A minibinder against a putative outer membrane lipoprotein from Shimia

The binder covers a largely helical surface of this putative Shimia lipoprotein, where exposed hydrophobic side chains lie among polar and charged ones. Every structure and outcome here is a computational prediction, and none comes from an assay.

Target sequence: MRFFGFRPIALGLCGLLSTPGAWALSPDEICSQMQAAYGVPAESCPLLTSEPVPAAQTPAASALPDDIEESHIFFPSGGARLDDTAKVKLATVAAVLESTPMRTACLRLTGHSDTIGSAQANQALALRRAEAVAEALKISLTDKSRILDVRSLGETLPLPDIPSNSRRNRRVTIEAKTCP

Starting binder, 93 residues: GRAESLFEELEEAAKKKDPEQLKAVAGELLIDMMRAARKKDDDSEEELEEYLELLAKNGKKILKAIKPSSELIKIAFKGLNLAMDILDYYKSQ

Predicted complex (target, then binder):
């Protein structure tokens, strides 16, 4: 008796109720963060979608310690090479993590790809990207165990409002969370 | 030029360890970058390249001046991330 064991891996993107703000930085999201973090006047960076935030919005219960926010490292086509700008950004992340107030912050690294190529190849490429970022951070971190999770979502989570084949999807997401 | 002047002000705010001045100067820098990214013409590309060069050249120096202050590091880190997000938005168009 022969088993044809091809199971489709159904990643249910049932997160339609979650706010994807940190995953996709559209121009409106960038301007919103500039206003919130730096007090930039709305006229200087206008939101192109003008609907006000609903009054029923509740603050999300964040597991993230301190104010380390999600960061992205972007990649050229077809590779996992870090350019000099990415290396500077990763050195900055490591410097923040080495500060005394941030000692409880640990990292999760998630690799992503655009949709060019096979899903299987893109899964592997995105993992290599996340591993490259992890290795770069480990050079600068005193405690390398603070990198808790290095994973890949391949092409399955493209940024919203950006074409799925855009270079913006060739990225590694760096998330900070409380160390166990 | 203007970009160089903003980075001189950014370094001065970092040396003074003044979080409100650091936020104000970083905000002006981000406004200029986002305006250029939305405009997307030949002058905008040159302006954004100048900002990237200055970020790469001065970033380590600014971080060194504000270390070990966690408040100032968070302000500078957020600004750097937004500046890189603006550049990546421009390149993705």
């Amino acid at each position: 008796m022969r088993f044809f064991g091809f199971r489709p891996i159904a990643l249910g993107l049932c997160g339609l109720l979650s706010t994807p703000g940190a995953w996709a930085l559209s121009p409106d999201e960038i301007c919103s963060q500039m206003q919130a973090a730096y007090g930039v006047p709305a006229e200087s960076c206008p939101l192109l979608t003008s609907e006000p935030v609903p009054a029923a919005q509740t603050p999300a219960a964040s597991a993230l310690p301190d104010d380390i926010e999600e960061s992205h490292i972007f990649f050229p086509s077809g590779g996992a090479r870090l350019d000099d700008t990415a290396k500077v950004k990763l050195a900055t992340v490591a410097a923040v993590l080495e500060s005394t107030p941030m000692r409880t912050a640990c990292l999760r690294l998630t690799g992503h790809s655009d949709t060019i190529g096979s899903a299987q190849a893109n899964q592997a490429l995105a993992l290599r990207r996340a591993e490259a970022v992890a290795e770069a951070l480990k050079i600068s971190l005193t405690d390398k165990s603070r990198i808790l999770d290095v994973r890949s979502l391949g092409e399955t989570l493209p940024l919203p409002d950006i074409p799925s084949n855009s270079r913006r999807n060739r990225r590694v997401t760096i998330e900070a969370k409380t160390c166990p | 030029g203007r970009a160089e002047s903003l980075f001189e002000e950014l370094e001065e705010a970092a040396k003074k360890k003044d979080p409100e001045q650091l936020k104000a100067v970083a905000g002006e820098l981000l406004i200029d970058m986002m305006r250029a990214a939305r405009k997307k013409d030949d002058d905008s590309e040159e302006e954004l390249e100048e900002y990237l060069e200055l970020l790469a050249k001065n970033g380590k120096k600014i971080l060194k001046a504000i270390k070990p202050s966690s408040e100032l590091i968070k302000i500078a880190f957020k600004g750097l991330n937004l500046a890189m997000d603006i550049l990546d938005y421009y390149k993705s168009q």

At the start, binder helix 2 lies against the target's stretch from Pro27 to Pro46, and helix 3 touches the target's Thr92. Helix 4 runs across both regions and reaches the target's Arg167 and Arg168. Each step makes one edit to the best design so far and is compared with that design.

Methionine in place of the binder's Leu80 appears, in the prediction, to have no real effect on binding. Both side chains rest on the target's Thr92 from helix 4, so one flexible hydrophobic residue seems to serve about as well as the other. Leucine stays.

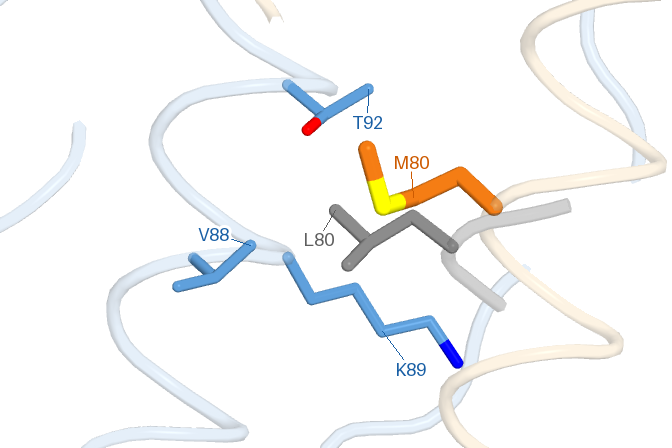
Methionine in place of Leu80 near the target's Val88, Lys89 and Thr92, with the old side chain gray, the new one orange and target residues blue. Here and below, any dashes link polar atoms that lie close in one sampled model; only those that persist from model to model count as bonds in the text.

When lysine is introduced in place of the binder's Glu20, the modelled complex is about as tight as before. Neither residue makes lasting contact with the target from this spot on helix 2, which probably explains why reversing the charge matters so little. Glutamate stays.

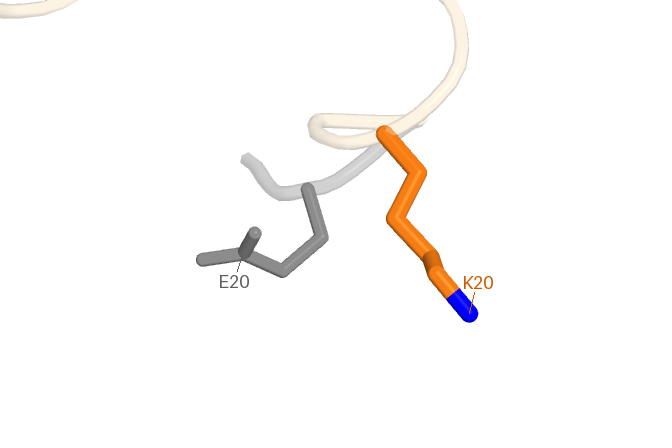
Lysine in place of Glu20, with no target residue close enough to draw.

Bearing tyrosine in place of Gly79, the binder is predicted to bind far less strongly. The backbone of this helix 4 glycine hydrogen-bonds to the target's Tyr38. The variant has no reliable pose, but so close an approach plausibly leaves no room for a ring. Glycine is kept.

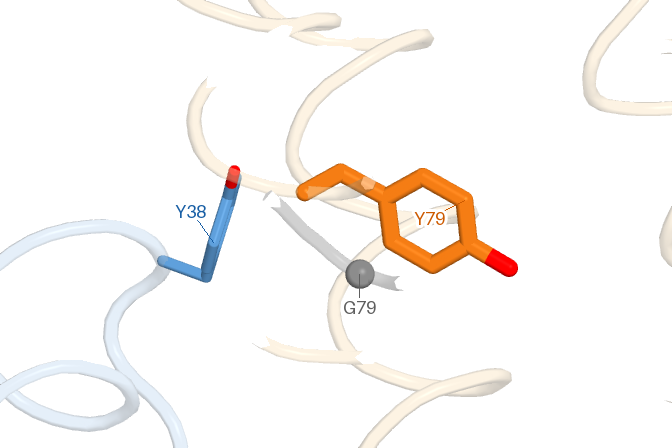
Tyrosine in place of Gly79, beside the target's Tyr38.

Glutamate in place of the binder's Asp88 likely leaves predicted complex formation about the same. The aspartate, on helix 4, lies against the target's Phe74 and Arg168. The longer glutamate keeps Phe74 and forms salt bridges with Arg167 and Arg168, yet these bring no clear gain. The edit is not carried forward.

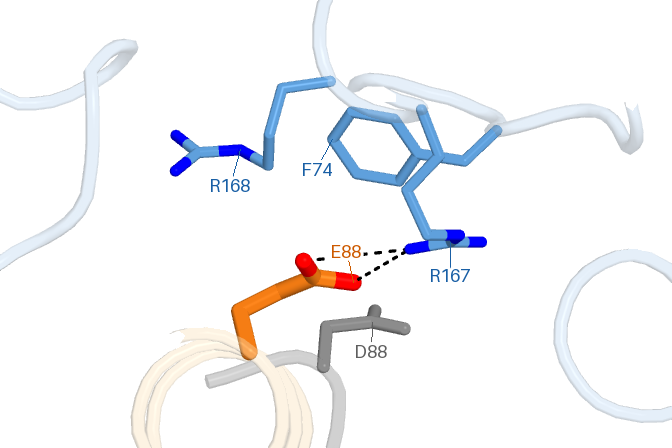
Glutamate in place of Asp88, with the target's Phe74, Arg167 and Arg168.

The short version for tryptophan in place of the binder's Lys23: much worse predicted binding. The lysine leans from helix 2 onto the target's Tyr38. No dependable pose emerges for tryptophan, whose rigid rings may not fit where a slender chain does. Lysine remains.

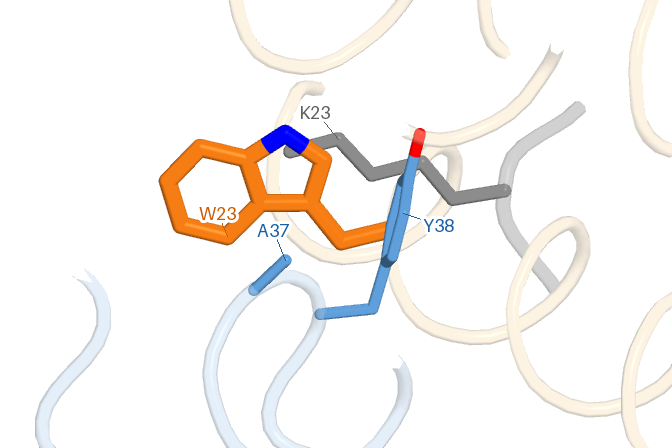
Tryptophan in place of Lys23, near the target's Ala37 and Tyr38.

In the modelled complex, the variant with aspartate in place of the binder's Lys78 binds far less favorably than the best design so far. This helix 4 lysine lies along the target's Gln33, Ala37 and Tyr38, hydrogen-bonds to Gln33 and forms a salt bridge with Glu69. The variant's placement is uncertain, but a short acid would presumably lose that reach and repel Glu69. The edit is dropped.

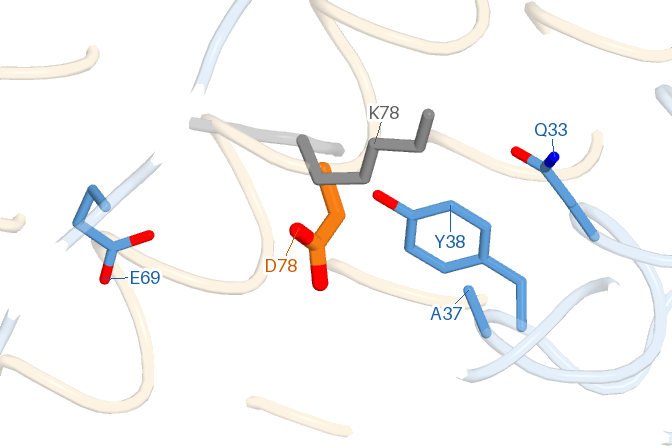
Aspartate in place of Lys78, with the target's Gln33, Ala37, Tyr38 and Glu69.

Isoleucine in place of the binder's Leu63 appears to improve predicted binding. Leucine touches the target's Thr92 from helix 3, whereas isoleucine sits against Ala95 and Val96. Its branched shape seems to suit this small hydrophobic patch, and the variant becomes the best design so far.

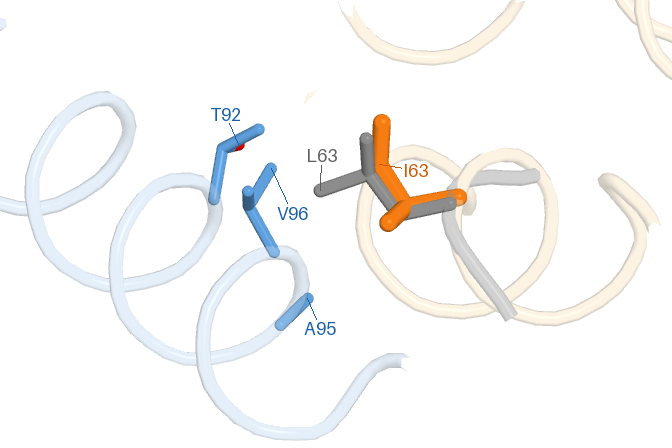
Isoleucine in place of Leu63, with the old binder laid onto the new pose, by the target's Thr92, Ala95 and Val96.

When tyrosine is introduced in place of the binder's Ile63, the computed complex is much weaker. Tyrosine keeps the target's Val96 but trades Ala95 for Thr92, and the binder's Ile73 loses its hold on Val96. A large ring with a polar tip probably fits poorly here. Isoleucine stays.

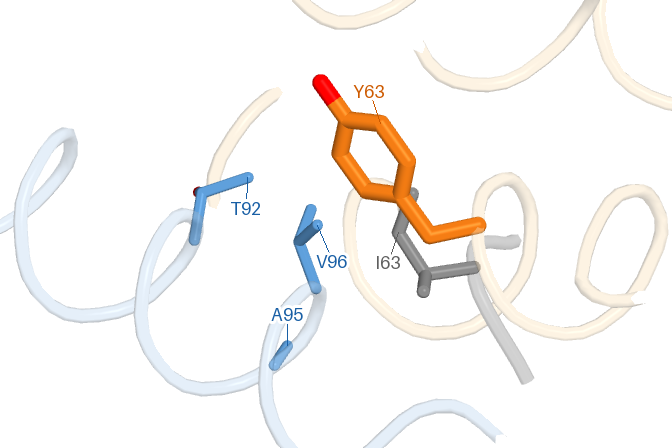
Tyrosine in place of Ile63, with the target's Thr92, Ala95 and Val96.

Bearing phenylalanine in place of Met84, the binder is predicted to bind much more strongly. In the best design so far, this helix 4 methionine contacts the target's Val88 and Lys89, and the ring adds Thr85. Elsewhere, the binder's Leu52 gains contact with Thr85 and its Asn81 hydrogen-bonds to the target's Glu69. A broad, rigid side chain may seat the surrounding interface better. The edit is carried forward.

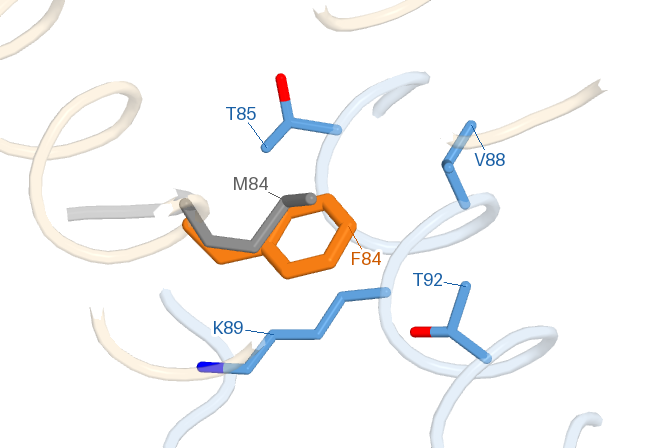
Phenylalanine in place of Met84, with the target's Thr85, Val88, Lys89 and Thr92.

Leucine in place of the binder's Phe77 likely disfavors complex formation in the model. The ring reaches from helix 4 to the target's Ile68, Glu69, Val93 and Val96, while leucine retains only Glu69. It seems too small to span the hydrophobic residues, so phenylalanine stays.

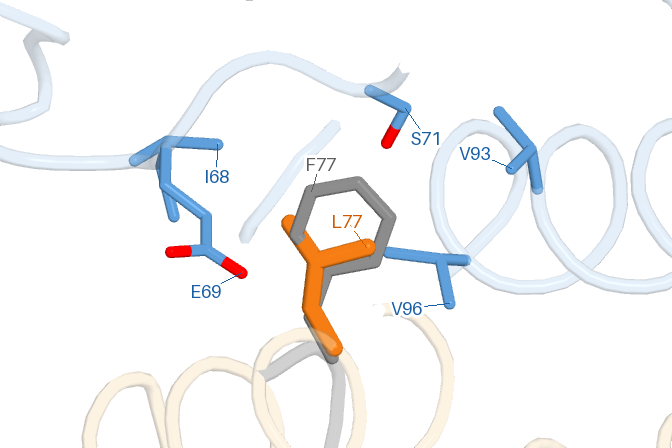
Leucine in place of Phe77, with the target's Ile68, Glu69, Val93 and Val96.

The short version for isoleucine in place of the binder's Phe84: worse predicted binding. Both touch the target's Thr85, Val88 and Lys89, so the partners alone do not explain the drop, and contacts elsewhere are both gained and lost. Since methionine also trails phenylalanine, the ring's flat surface may be what counts. Phenylalanine is retained.

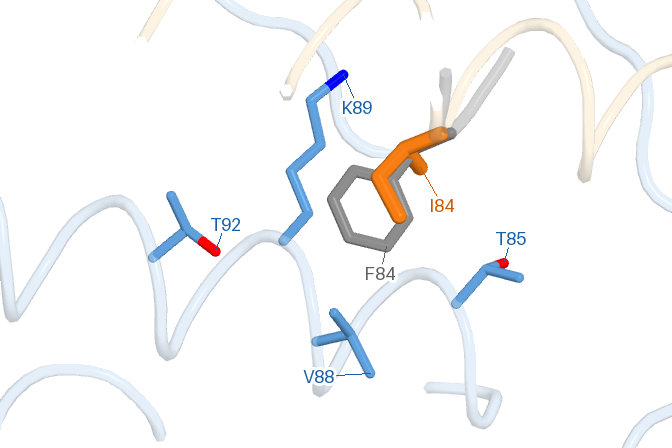
Isoleucine in place of Phe84, with the target's Thr85, Val88, Lys89 and Thr92.

In the modelled complex, the variant with glutamate in place of the binder's Asp88, now alongside Ile63 and Phe84, binds more favorably than the best design so far. Here aspartate touches only the target's Phe74. Glutamate keeps that contact and adds a salt bridge with Arg167, despite approaching the like-charged Asp83. The same edit was neutral earlier, when aspartate also reached Arg168, so its value seems to depend on the surrounding interface. This time it is kept.

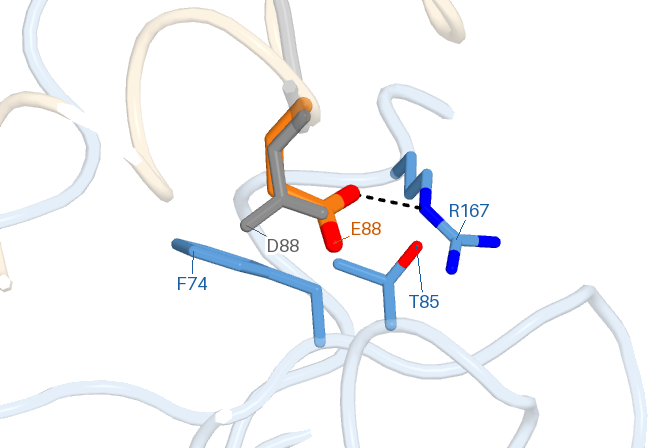
Glutamate in place of Asp88, with the target's Phe74, Thr85 and Arg167.

Isoleucine in place of the binder's Leu30 appears to impair predicted binding. From helix 2, leucine meets the target's Met34 and Tyr38, but isoleucine meets only Met34. The binder's Arg38 also loses its hydrogen bond to the backbone of the target's Pro46. Branching nearer the backbone probably costs the reach needed here, and leucine stays.

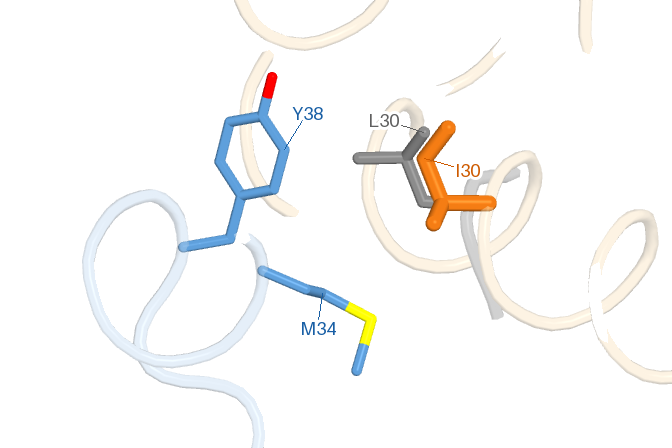
Isoleucine in place of Leu30, with the target's Met34 and Tyr38.

When arginine is introduced in place of the binder's Lys91, the predicted complex is weaker. This helix 4 lysine forms a salt bridge with the target's Asp83 and hydrogen-bonds to Thr85, close to the positive Arg167. Arginine keeps the hydrogen bond and the unfavorable neighbor but loses the salt bridge, a plausible cause of the decline. Lysine is kept.

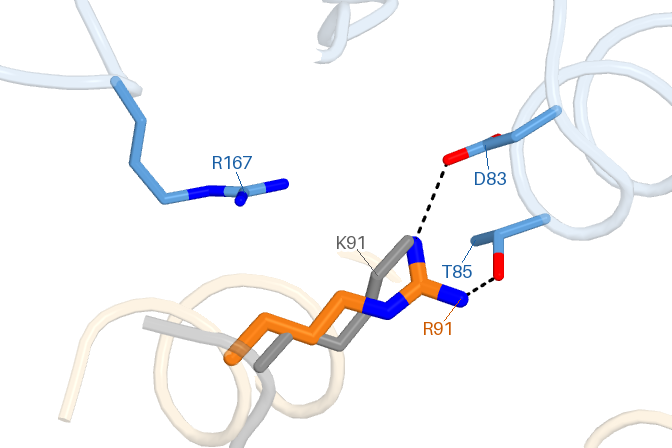
Arginine in place of Lys91, with the target's Asp83, Thr85 and Arg167.

Bearing threonine in place of Leu52, the binder is expected to bind less strongly. Leucine extends from helix 3 onto the target's Thr85 and Val88, while the shorter, more polar threonine only grazes Thr85. Several binder contacts with the target's Leu64 also vanish. Hydrophobic reach seems to matter, and leucine remains.

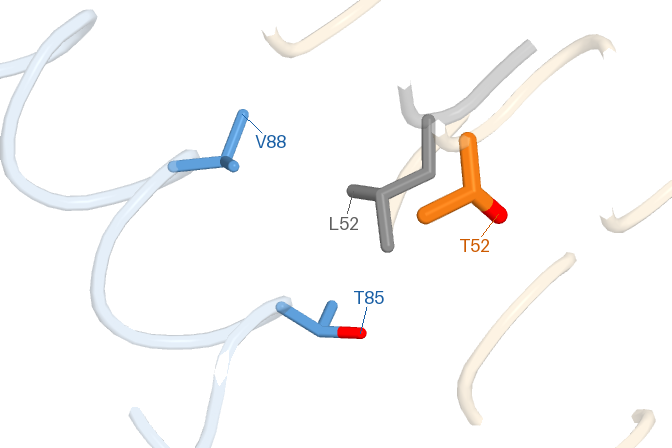
Threonine in place of Leu52, with the target's Thr85 and Val88.

Phenylalanine in place of the binder's Asn81 likely disfavors complex formation, and the computed loss is large. This helix 4 asparagine hydrogen-bonds to the target's Glu69, Ser71 and the backbone of Glu70. The ring can make none of these bonds and merely brushes Ser71, suggesting that the site needs a polar partner. Asparagine stays.

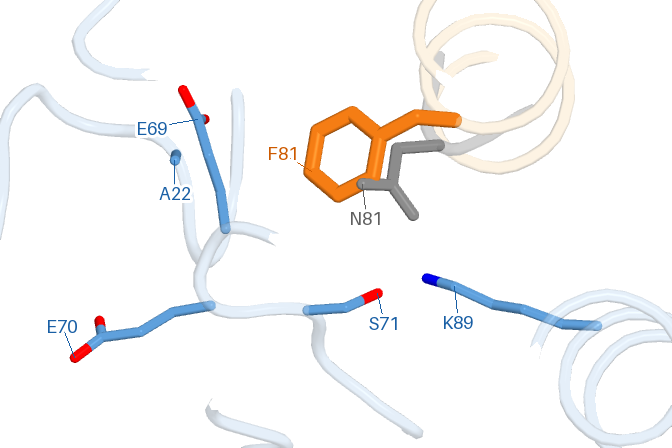
Phenylalanine in place of Asn81, with the target's Glu69, Glu70, Ser71 and Lys89.

The best design overall carries isoleucine in place of Leu63, phenylalanine in place of Met84 and glutamate in place of Asp88. It is predicted to bind far better than the start, with a confidently modelled interface.

Final binder: GRAESLFEELEEAAKKKDPEQLKAVAGELLIDMMRAARKKDDDSEEELEEYLELLAKNGKKIIKAIKPSSELIKIAFKGLNLAFDILEYYKSQ

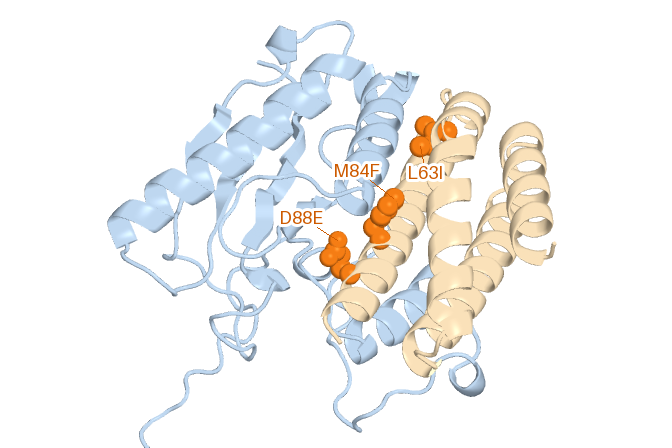
The whole final complex, with the target pale blue, the binder pale orange and side chains that differ from the start as orange spheres.

The predictions favor well-fitted hydrophobic side chains along the target's helix from Thr85 to Val96: leucine at binder position 52, isoleucine at 63, and phenylalanine at 77 and 84. Position 80 accepts leucine or methionine. Around the target's Tyr38, they favor the binder's Lys23, Leu30 and Gly79. Polar sites call for matched partners, with the binder's Lys78 and Asn81 at the target's Glu69, Lys91 at the target's Asp83 and, once Ile63 and Phe84 are present, Glu88 at the target's Arg167.

The models argue most strongly against the large rings tried at binder positions 23, 63, 79 and 81, and against an acid at 78. They also disfavor smaller side chains at 52, 77 and 84, and even the conservative swaps to isoleucine at 30 and arginine at 91.